# Designing a minibinder against a fungal RlpA-like protein

The target was an RlpA-like double-psi beta-barrel domain-containing protein from Botryobasidium botryosum FD-172 SS1, possibly represented here by a single domain. The site spanned a helix near its N terminus, several strands and an adjoining loop.

Target sequence: MFKNTLALVTLSTLAGLGASQIVGDITLYQLTYPESIHCGWSCPISGEWASVPQEIFDSYGCGVLVRLTYETAPFPTTVAPICDICTTCTDAEWEAPPVVFGELQHGTAPSLAVEYDI

The starting binder had 91 residues and three helices: SLEEEKEEVARLLQELIAINIQAKEDAMAYEESGGDPALKKKVKAESKRGIALIDKIMPKVEKYLDPEQKKKVKKRLNIMKNILTYYLNLQ

Co-folded model of the target and the binder:
């Protein structure tokens, strides 16, 4: 699309070259299950979902699938919907319940270096 | 011009992002299939293409990007290359 093409070229000159909201590098923290989540009943009861910074949530919203890849070999990858807003996170910090951690890493690491794409 | 070179880097990065996404989708499908040889071959081809594109982009990043942009883009390219190299070497 003309509008999308022009926007991509503009972003790539400054921000899009390494700060694209379509793909990025984050630190993923394990959260304990909260009393409520922003997106509510549409979200998997298993906790297979992501809590994202406000900027990401504003861009995509509830239920949008994100792909998460652990940046250490063998690079396990999982897909999960956006379900909550991490109000305490920086733009490079996401949170997810323990089930997502188990899909990416089988150890006891307190956080994971993860690539996301949406 | 410098601006034209930066725009070329941006176009190549867009192409690379598309290849990386496709390679991840096909790698997930390969794993879900229990090792489909056709999907393995496809993932390896995509990964080879992606790595070649990263190698083409990296010297342009070094030459044309501002220090802050250079640092960010090089980090992302290195992470992508690590992942695609793993996919290229799937048994």
């Amino acid at each position: 699309m003309f509008k999308n093409t022009l926007a991509l070229v503009t972003l790539s000159t400054l921000a899009g070259l390494g700060a694209s909201q379509i793909v990025g590098d984050i630190t993923l923290y394990q959260l304990t299950y909260p009393e409520s989540i922003h997106c509510g009943w549409s979200c998997p009861i298993s906790g297979e979902w992501a809590s994202v910074p406000q900027e990401i949530f504003d861009s995509y919203g509830c239920g949008v699938l994100v792909r998460l890849t652990y940046e250490t070999a063998p690079f396990p990858t999982t897909v999960a919907p956006i379900c909550d807003i991490c109000t305490t996170c920086t733009d490079a910090e996401w949170e997810a319940p323990p089930v997502v951690f188990g899909e990416l890493q089988h150890g006891t690491a307190p956080s994971l270096a993860v690539e996301y794409d949406i | 011009s410098l601006e034209e070179e930066k725009e070329e880097v941006a176009r190549l990065l867009q192409e690379l992002i598309a290849i990386n996404i496709q390679a991840k989708e096909d790698a997930m499908a390969y794993e879900e299939s229990g090792g489909d040889p056709a999907l393995k071959k496809k993932v390896k081809a995509e990964s080879k293409r992606g790595i070649a594109l990263i190698d083409k982009i990296m010297p342009k990043v070094e030459k044309y990007l501002d220090p802050e942009q250079k640092k960010k883009v090089k980090k992302r390219l290195n992470i992508m290359k690590n992942i695609l190299t793993y996919y290229l070497n799937l048994q």

All structures and outcomes described here were computed, and none was measured in an assay. Each trial made mutations in the current lead, initially the starting binder.

## Trial 1

The mutations were Glu25 to Tyr and Ile79 to Tyr. Glu25 had formed a salt bridge with target Arg67, and Ile79 had rested against target Asp25 and Glu71. Computed binding went down sharply, and no reliable pose emerged. Lost charge pairing or crowding by the rings could have been responsible.

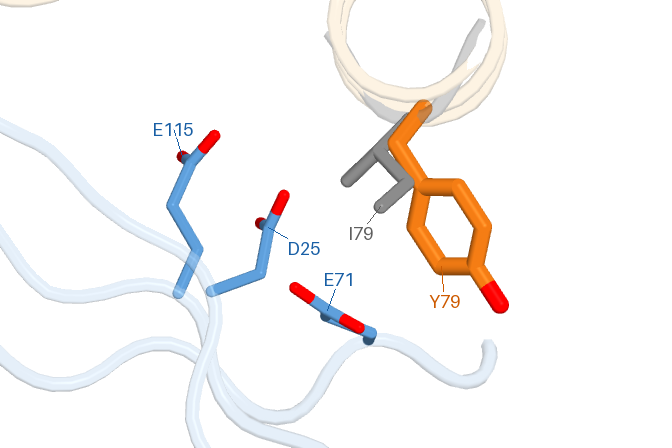
Ile79 to Tyr, overlaid on the earlier pose near target Asp25, Glu71 and Glu115, with the old side chain gray, the new one orange and target residues blue. Each close-up shows one of several predicted models, with close polar atoms joined by dashes; only those that persist from model to model count as bonds in the text.

## Trial 2

Glu3 to Tyr and Leu65 to Ala altered residues with no consistent target contact. Predicted binding was essentially unchanged, so the starting binder remained the current lead. Neither new residue engaged the target, although the pose shifted and binder Asn20 gained a hydrogen bond to target Glu115.

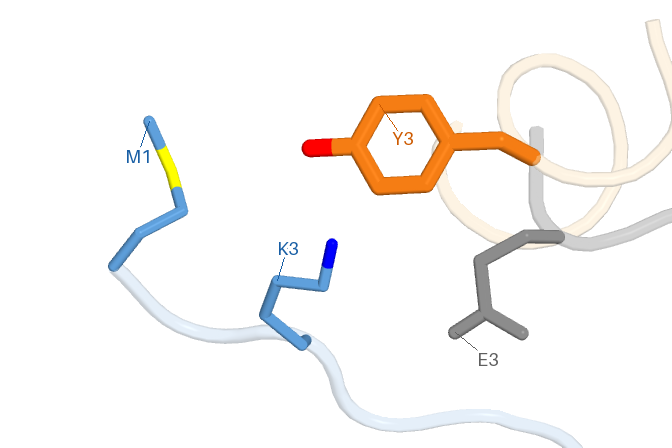
Glu3 to Tyr near target Met1 and Lys3, with the old binder overlaid on the new pose.

## Trial 3

Gln69 to Ile and Ile83 to Tyr both lay in helix 3. Gln69 had grazed target Leu14, while Ile83 had packed against target Phe75. The variant was a much poorer predicted binder and could not be placed with confidence. Tyrosine may have been too large beside Phe75, but its effect was not isolated.

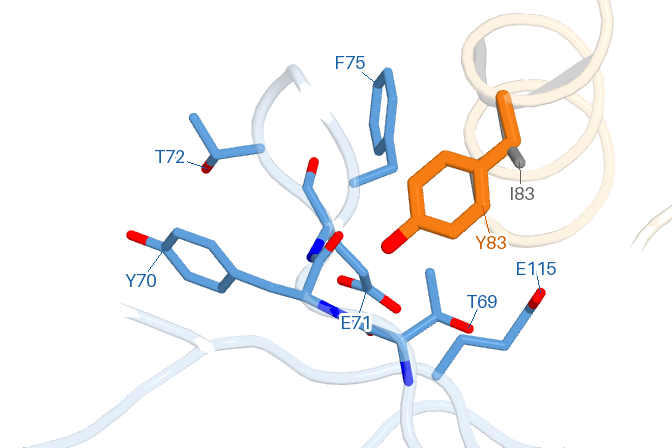
Ile83 to Tyr, overlaid on the earlier pose near target Thr69, Glu71 and Phe75.

## Trial 4

In helix 1, Ile17 to Val accompanied Met28 to Tyr. Ile17 had touched target Val23, and Met28 had lain across target Arg67, Thr77 and Val79. The predicted effect was strongly negative, leaving no dependable pose. A rigid ring perhaps could not follow the strand surface as flexible methionine had, and valine offered less reach.

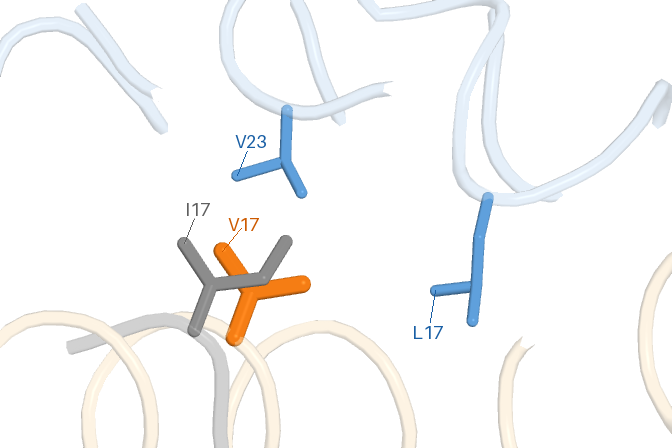
Ile17 to Val beside target Leu17 and Val23.

## Trial 5

Gln14 to Phe replaced a residue touching target Leu8, while Met28 to Asp replaced the one spanning target Arg67, Thr77 and Val79. The modelled interaction got far weaker, and the placement became uncertain. Despite the nearby arginine, short, charged aspartate was probably a poor substitute for nonpolar packing, though Phe14 may also have interfered.

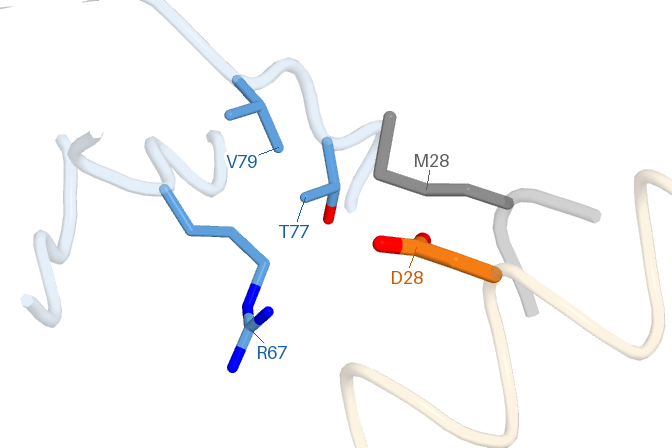
Met28 to Asp beside target Arg67, Thr77 and Val79.

## Trial 6

Val9 to Ile and Ala27 to Met enlarged helix 1 residues that had made no lasting target contact. The variant was predicted to bind more tightly and became the current lead. Ile9 just reached target Leu14, while Met27 stayed out of contact. So light a touch did not clearly explain the gain.

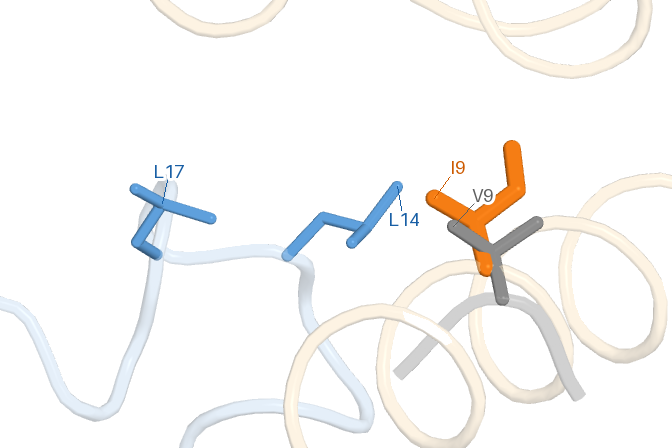
Val9 to Ile near target Leu14 and Leu17.

## Trial 7

Lys24 to Ala was paired with Tyr86 to Trp. Lys24 had packed against target Arg67 and Thr69, hydrogen-bonded to Thr69 and formed salt bridges with target Glu115 and Asp117. Tyr86 had leaned on target Pro74 and Phe75. Computed binding fell steeply, with no credible pose. Alanine could supply none of lysine's polar bonds, a likely cause, although the larger ring may have contributed.

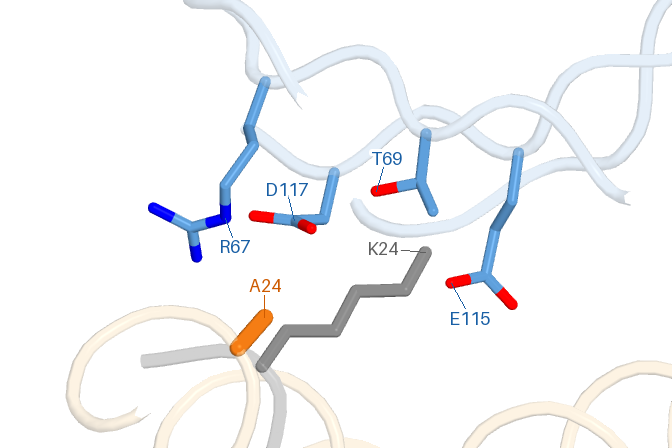
Lys24 to Ala among target Arg67, Thr69, Glu115 and Asp117.

## Trial 8

Ile79 to Val and Ile83 to Lys changed the helix 3 residues facing target Asp25 and Glu71, and target Phe75, respectively. The modelled interaction got weaker. Val79 retained only Glu71, while Lys83 kept Phe75 and formed a salt bridge with target Glu115. The pose shifted, and binder Lys24 lost its hydrogen bond to target Thr69 and its packing against target Arg67, whose like charge now lay close. These disturbances apparently outweighed the new salt bridge.

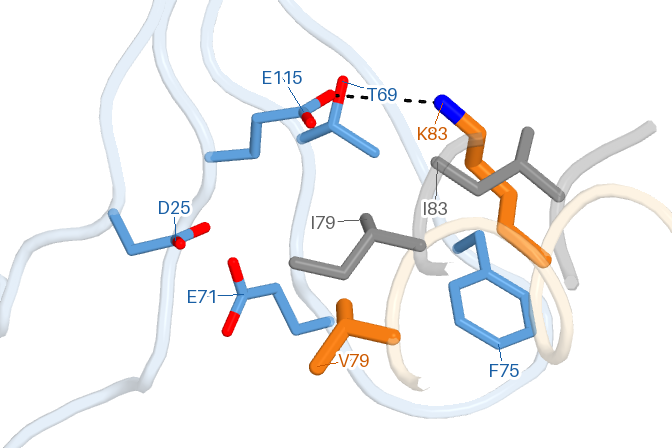
Ile83 to Lys and Ile79 to Val near target Asp25, Glu71, Phe75 and Glu115.

## Trial 9

The mutations were Asn20 to His and Met58 to Trp. In the current lead, Asn20 had hydrogen-bonded to target Glu115, while Met58 in helix 2 had no regular target contact. Computed binding went up greatly, and both mutations were carried forward.

His20 kept the hydrogen bond and also packed against Glu115, while Trp58 made no steady contact. In a shifted pose, binder Leu2 met target Leu6, and binder Lys6 met target Thr5 and Leu6. Binder Lys24 and Ile79 stopped packing against target Thr69 and Asp25, respectively. Histidine's polar ring and the added helix contacts plausibly helped, but neither mutation was tested alone.

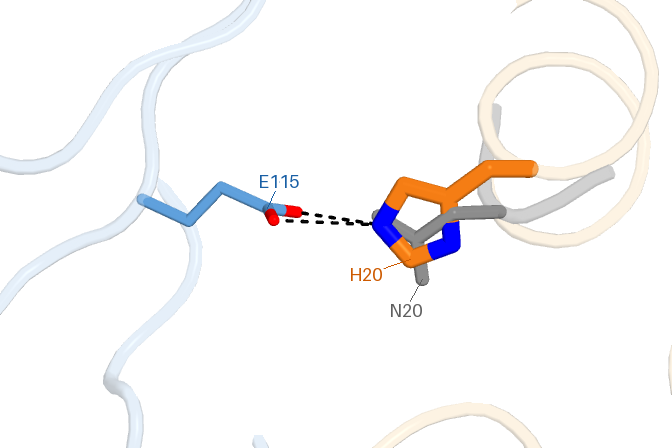
Asn20 to His beside target Glu115.

## Trial 10

Ala10 to Phe and Ile21 to Val came next. Ala10 had brushed target Val9, and Ile21 had contacted target Val23 and Asp117. The predicted effect was neutral, and the current lead stood. Phe10 packed against Val9 while Val21 lost Val23, so gain and loss may have cancelled.

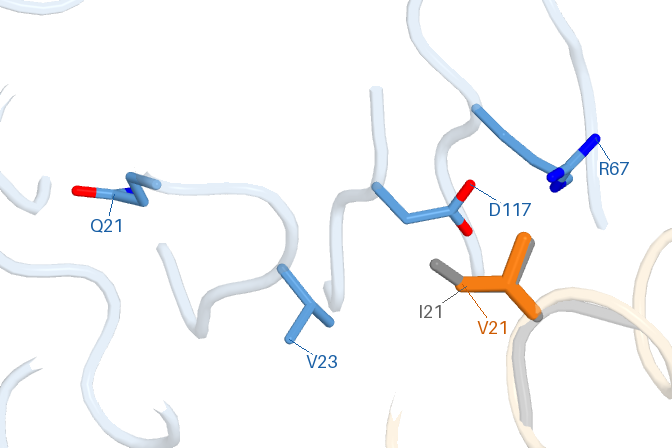
Ile21 to Val near target Val23, Arg67 and Asp117.

## Trial 11

Arg76 to Lys and Ile83 to Leu were both conservative. Arg76 in helix 3 had packed against target Leu14, Asp25 and Glu115, forming salt bridges with both acids, and Ile83 had touched target Phe75. The variant was predicted to bind more weakly. Lys76 kept the salt bridges but no longer packed against Glu115. Leu83 still met Phe75, but binder Asn82 lost it, among other packing changes. Shape therefore seemed to matter even when charge and hydrophobicity were preserved.

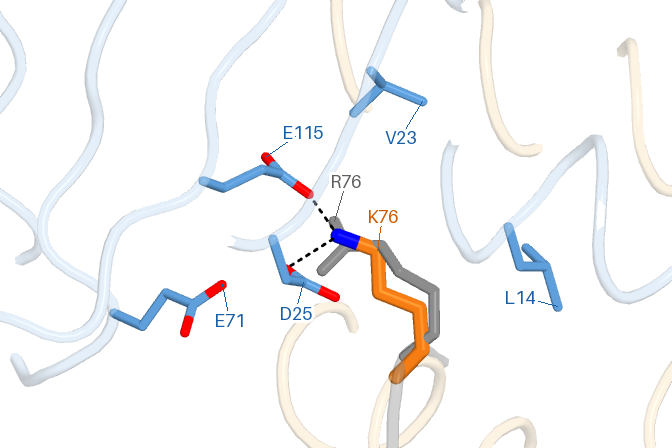
Arg76 to Lys near target Leu14, Asp25 and Glu115.

## Trial 12

Glu25 to Met removed the salt bridge partner of target Arg67, and Leu77 to Phe enlarged a residue touching target Leu14. Computed binding held level, so neither was adopted. Met25 packed against Arg67, Phe77 retained Leu14, and binder Lys24 was no longer close to the arginine's charge. Packing and reduced repulsion may have compensated for the missing salt bridge.

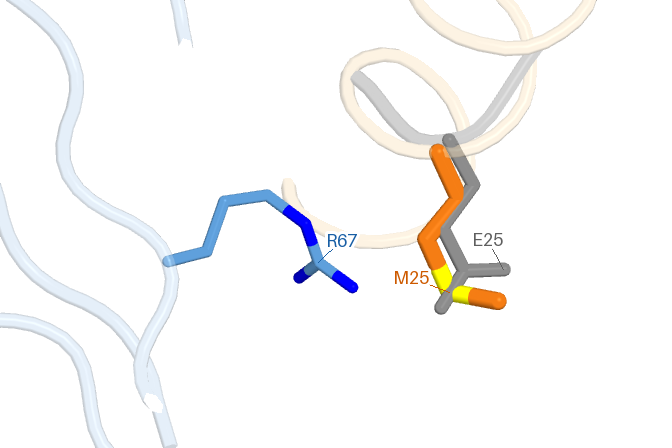
Glu25 to Met beside target Arg67.

## Trial 13

Ile17 to Leu and Tyr64 to His altered contacts with target Val23 and Leu6, respectively. The modelled interaction was about as strong as before, and the current lead was retained. Both contacts survived, and Leu17 also reached target Thr13. An equally sized nonpolar side chain at 17 and another ring at 64 apparently served the same purposes.

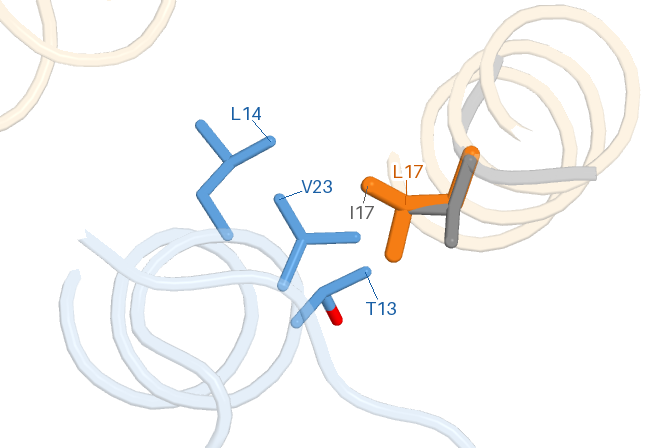
Ile17 to Leu near target Thr13, Leu14 and Val23.

## Trial 14

Lys24 to Gln was combined with Tyr86 to Val. Lys24 had bonded to target Thr69, Glu115 and Asp117 beside Arg67, and Tyr86 had covered target Pro74 and Phe75. The predicted effect was heavily negative, and no trustworthy pose remained. Neutral glutamine could not form salt bridges and valine lacked the ring's surface, so either loss could have mattered.

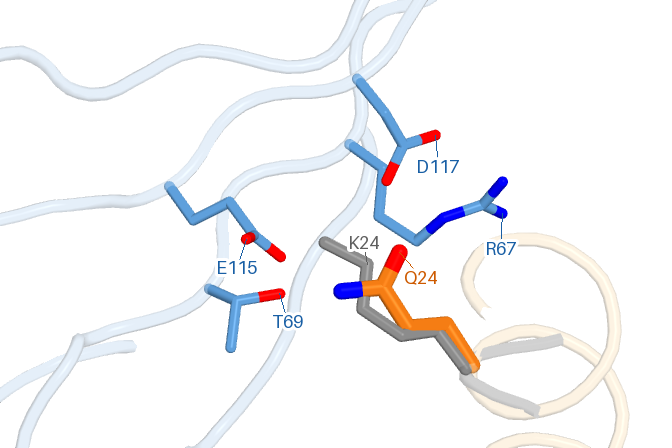
Lys24 to Gln, overlaid on the earlier pose among target Arg67, Thr69, Glu115 and Asp117.

## Trial 15

Ile79 to Arg and Tyr86 to Ile replaced residues resting on target Glu71 and on target Pro74 and Phe75, respectively. This was a far poorer predicted binder, without a well-defined pose. Arginine may have been too long despite the acidic surroundings, or isoleucine may have fitted the loop badly.

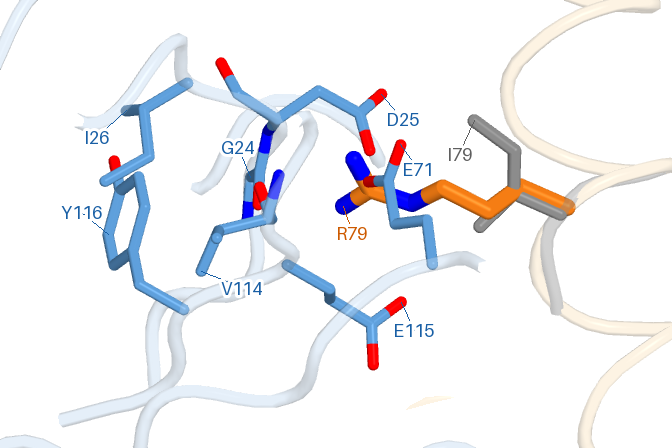
Ile79 to Arg, overlaid on the earlier pose near target Asp25, Glu71 and Glu115.

## Trial 16

Lys6 to Arg and Leu77 to Lys both faced the target helix. Lys6 had touched target Thr5, Leu6 and Val9, and Leu77 had touched target Leu14. Predicted binding barely moved, and the current lead stayed. Arg6 lost Val9 and Lys77 lost steady contact, while binder Leu2 left target Leu6 and binder Ile17 gained target Ile22. The lost contacts appeared individually expendable.

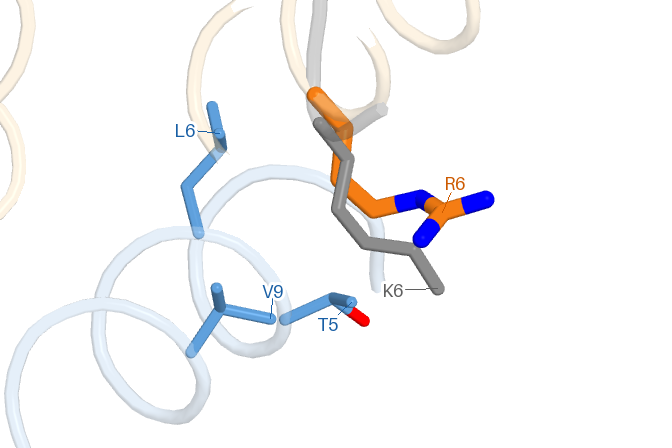
Lys6 to Arg beside target Thr5, Leu6 and Val9.

## Trial 17

Ile17 to Thr and Glu25 to Tyr changed the residue packed against target Val23 and the one paired with target Arg67. Computed binding went down. Thr17 only skimmed target Thr13, Ile22 and Val23, Tyr25 hardly reached Arg67, and binder Lys6 lost target Val9. Unlike methionine in trial 12, tyrosine offered little packing in place of the salt bridge, and polar threonine probably suited Val23 poorly.

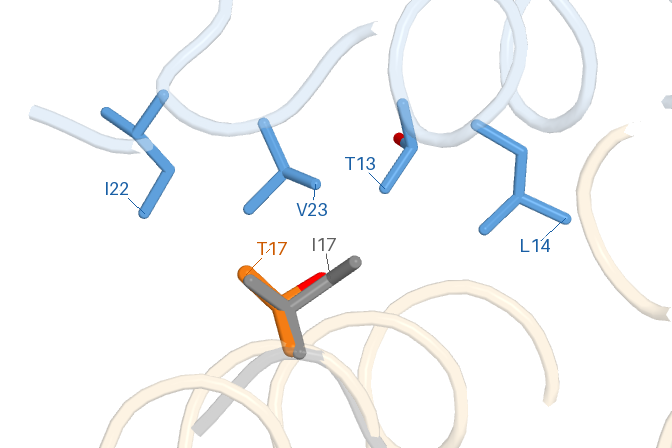
Ile17 to Thr near target Thr13, Ile22 and Val23.

## The final design and what the target wants

The best design came from trial 9 and carried Val9 to Ile, Asn20 to His, Ala27 to Met and Met58 to Trp. It had a confidently modelled interface and was predicted to bind far more tightly than the starting binder.

Final sequence: SLEEEKEEIARLLQELIAIHIQAKEDMMAYEESGGDPALKKKVKAESKRGIALIDKIWPKVEKYLDPEQKKKVKKRLNIMKNILTYYLNLQ

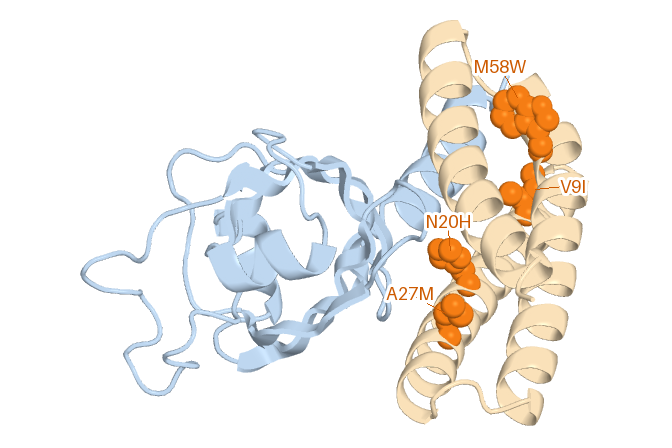
The final complex, with the target pale blue, the binder pale orange and side chains differing from the start as orange spheres.

Because mutations came in pairs, single-position preferences remained inferences. The predictions favored binder Lys24 and Arg76 against the acidic patch of target Asp25, Glu115 and Asp117, with binder His20 bonding to and packing against Glu115. On the strands, they favored isoleucine or leucine at binder position 17 against target Val23, glutamate or methionine at 25 against target Arg67, and flexible, nonpolar methionine at 28.

Along the target loop from Glu71 to Phe75, they favored binder Ile79, Ile83 and Tyr86. The target helix was met by largely nonpolar residues, including binder Leu2, Leu13, Val61 and Val73, and substitutions were tolerated on this side at binder positions 6, 10, 64 and 77.

The predictions argued against removing the charge at binder position 24, placing tyrosine or aspartate at 28, or replacing Ile79, Ile83 or Tyr86. Every variant with such a change was a poorer predicted binder, even the one that gained a salt bridge.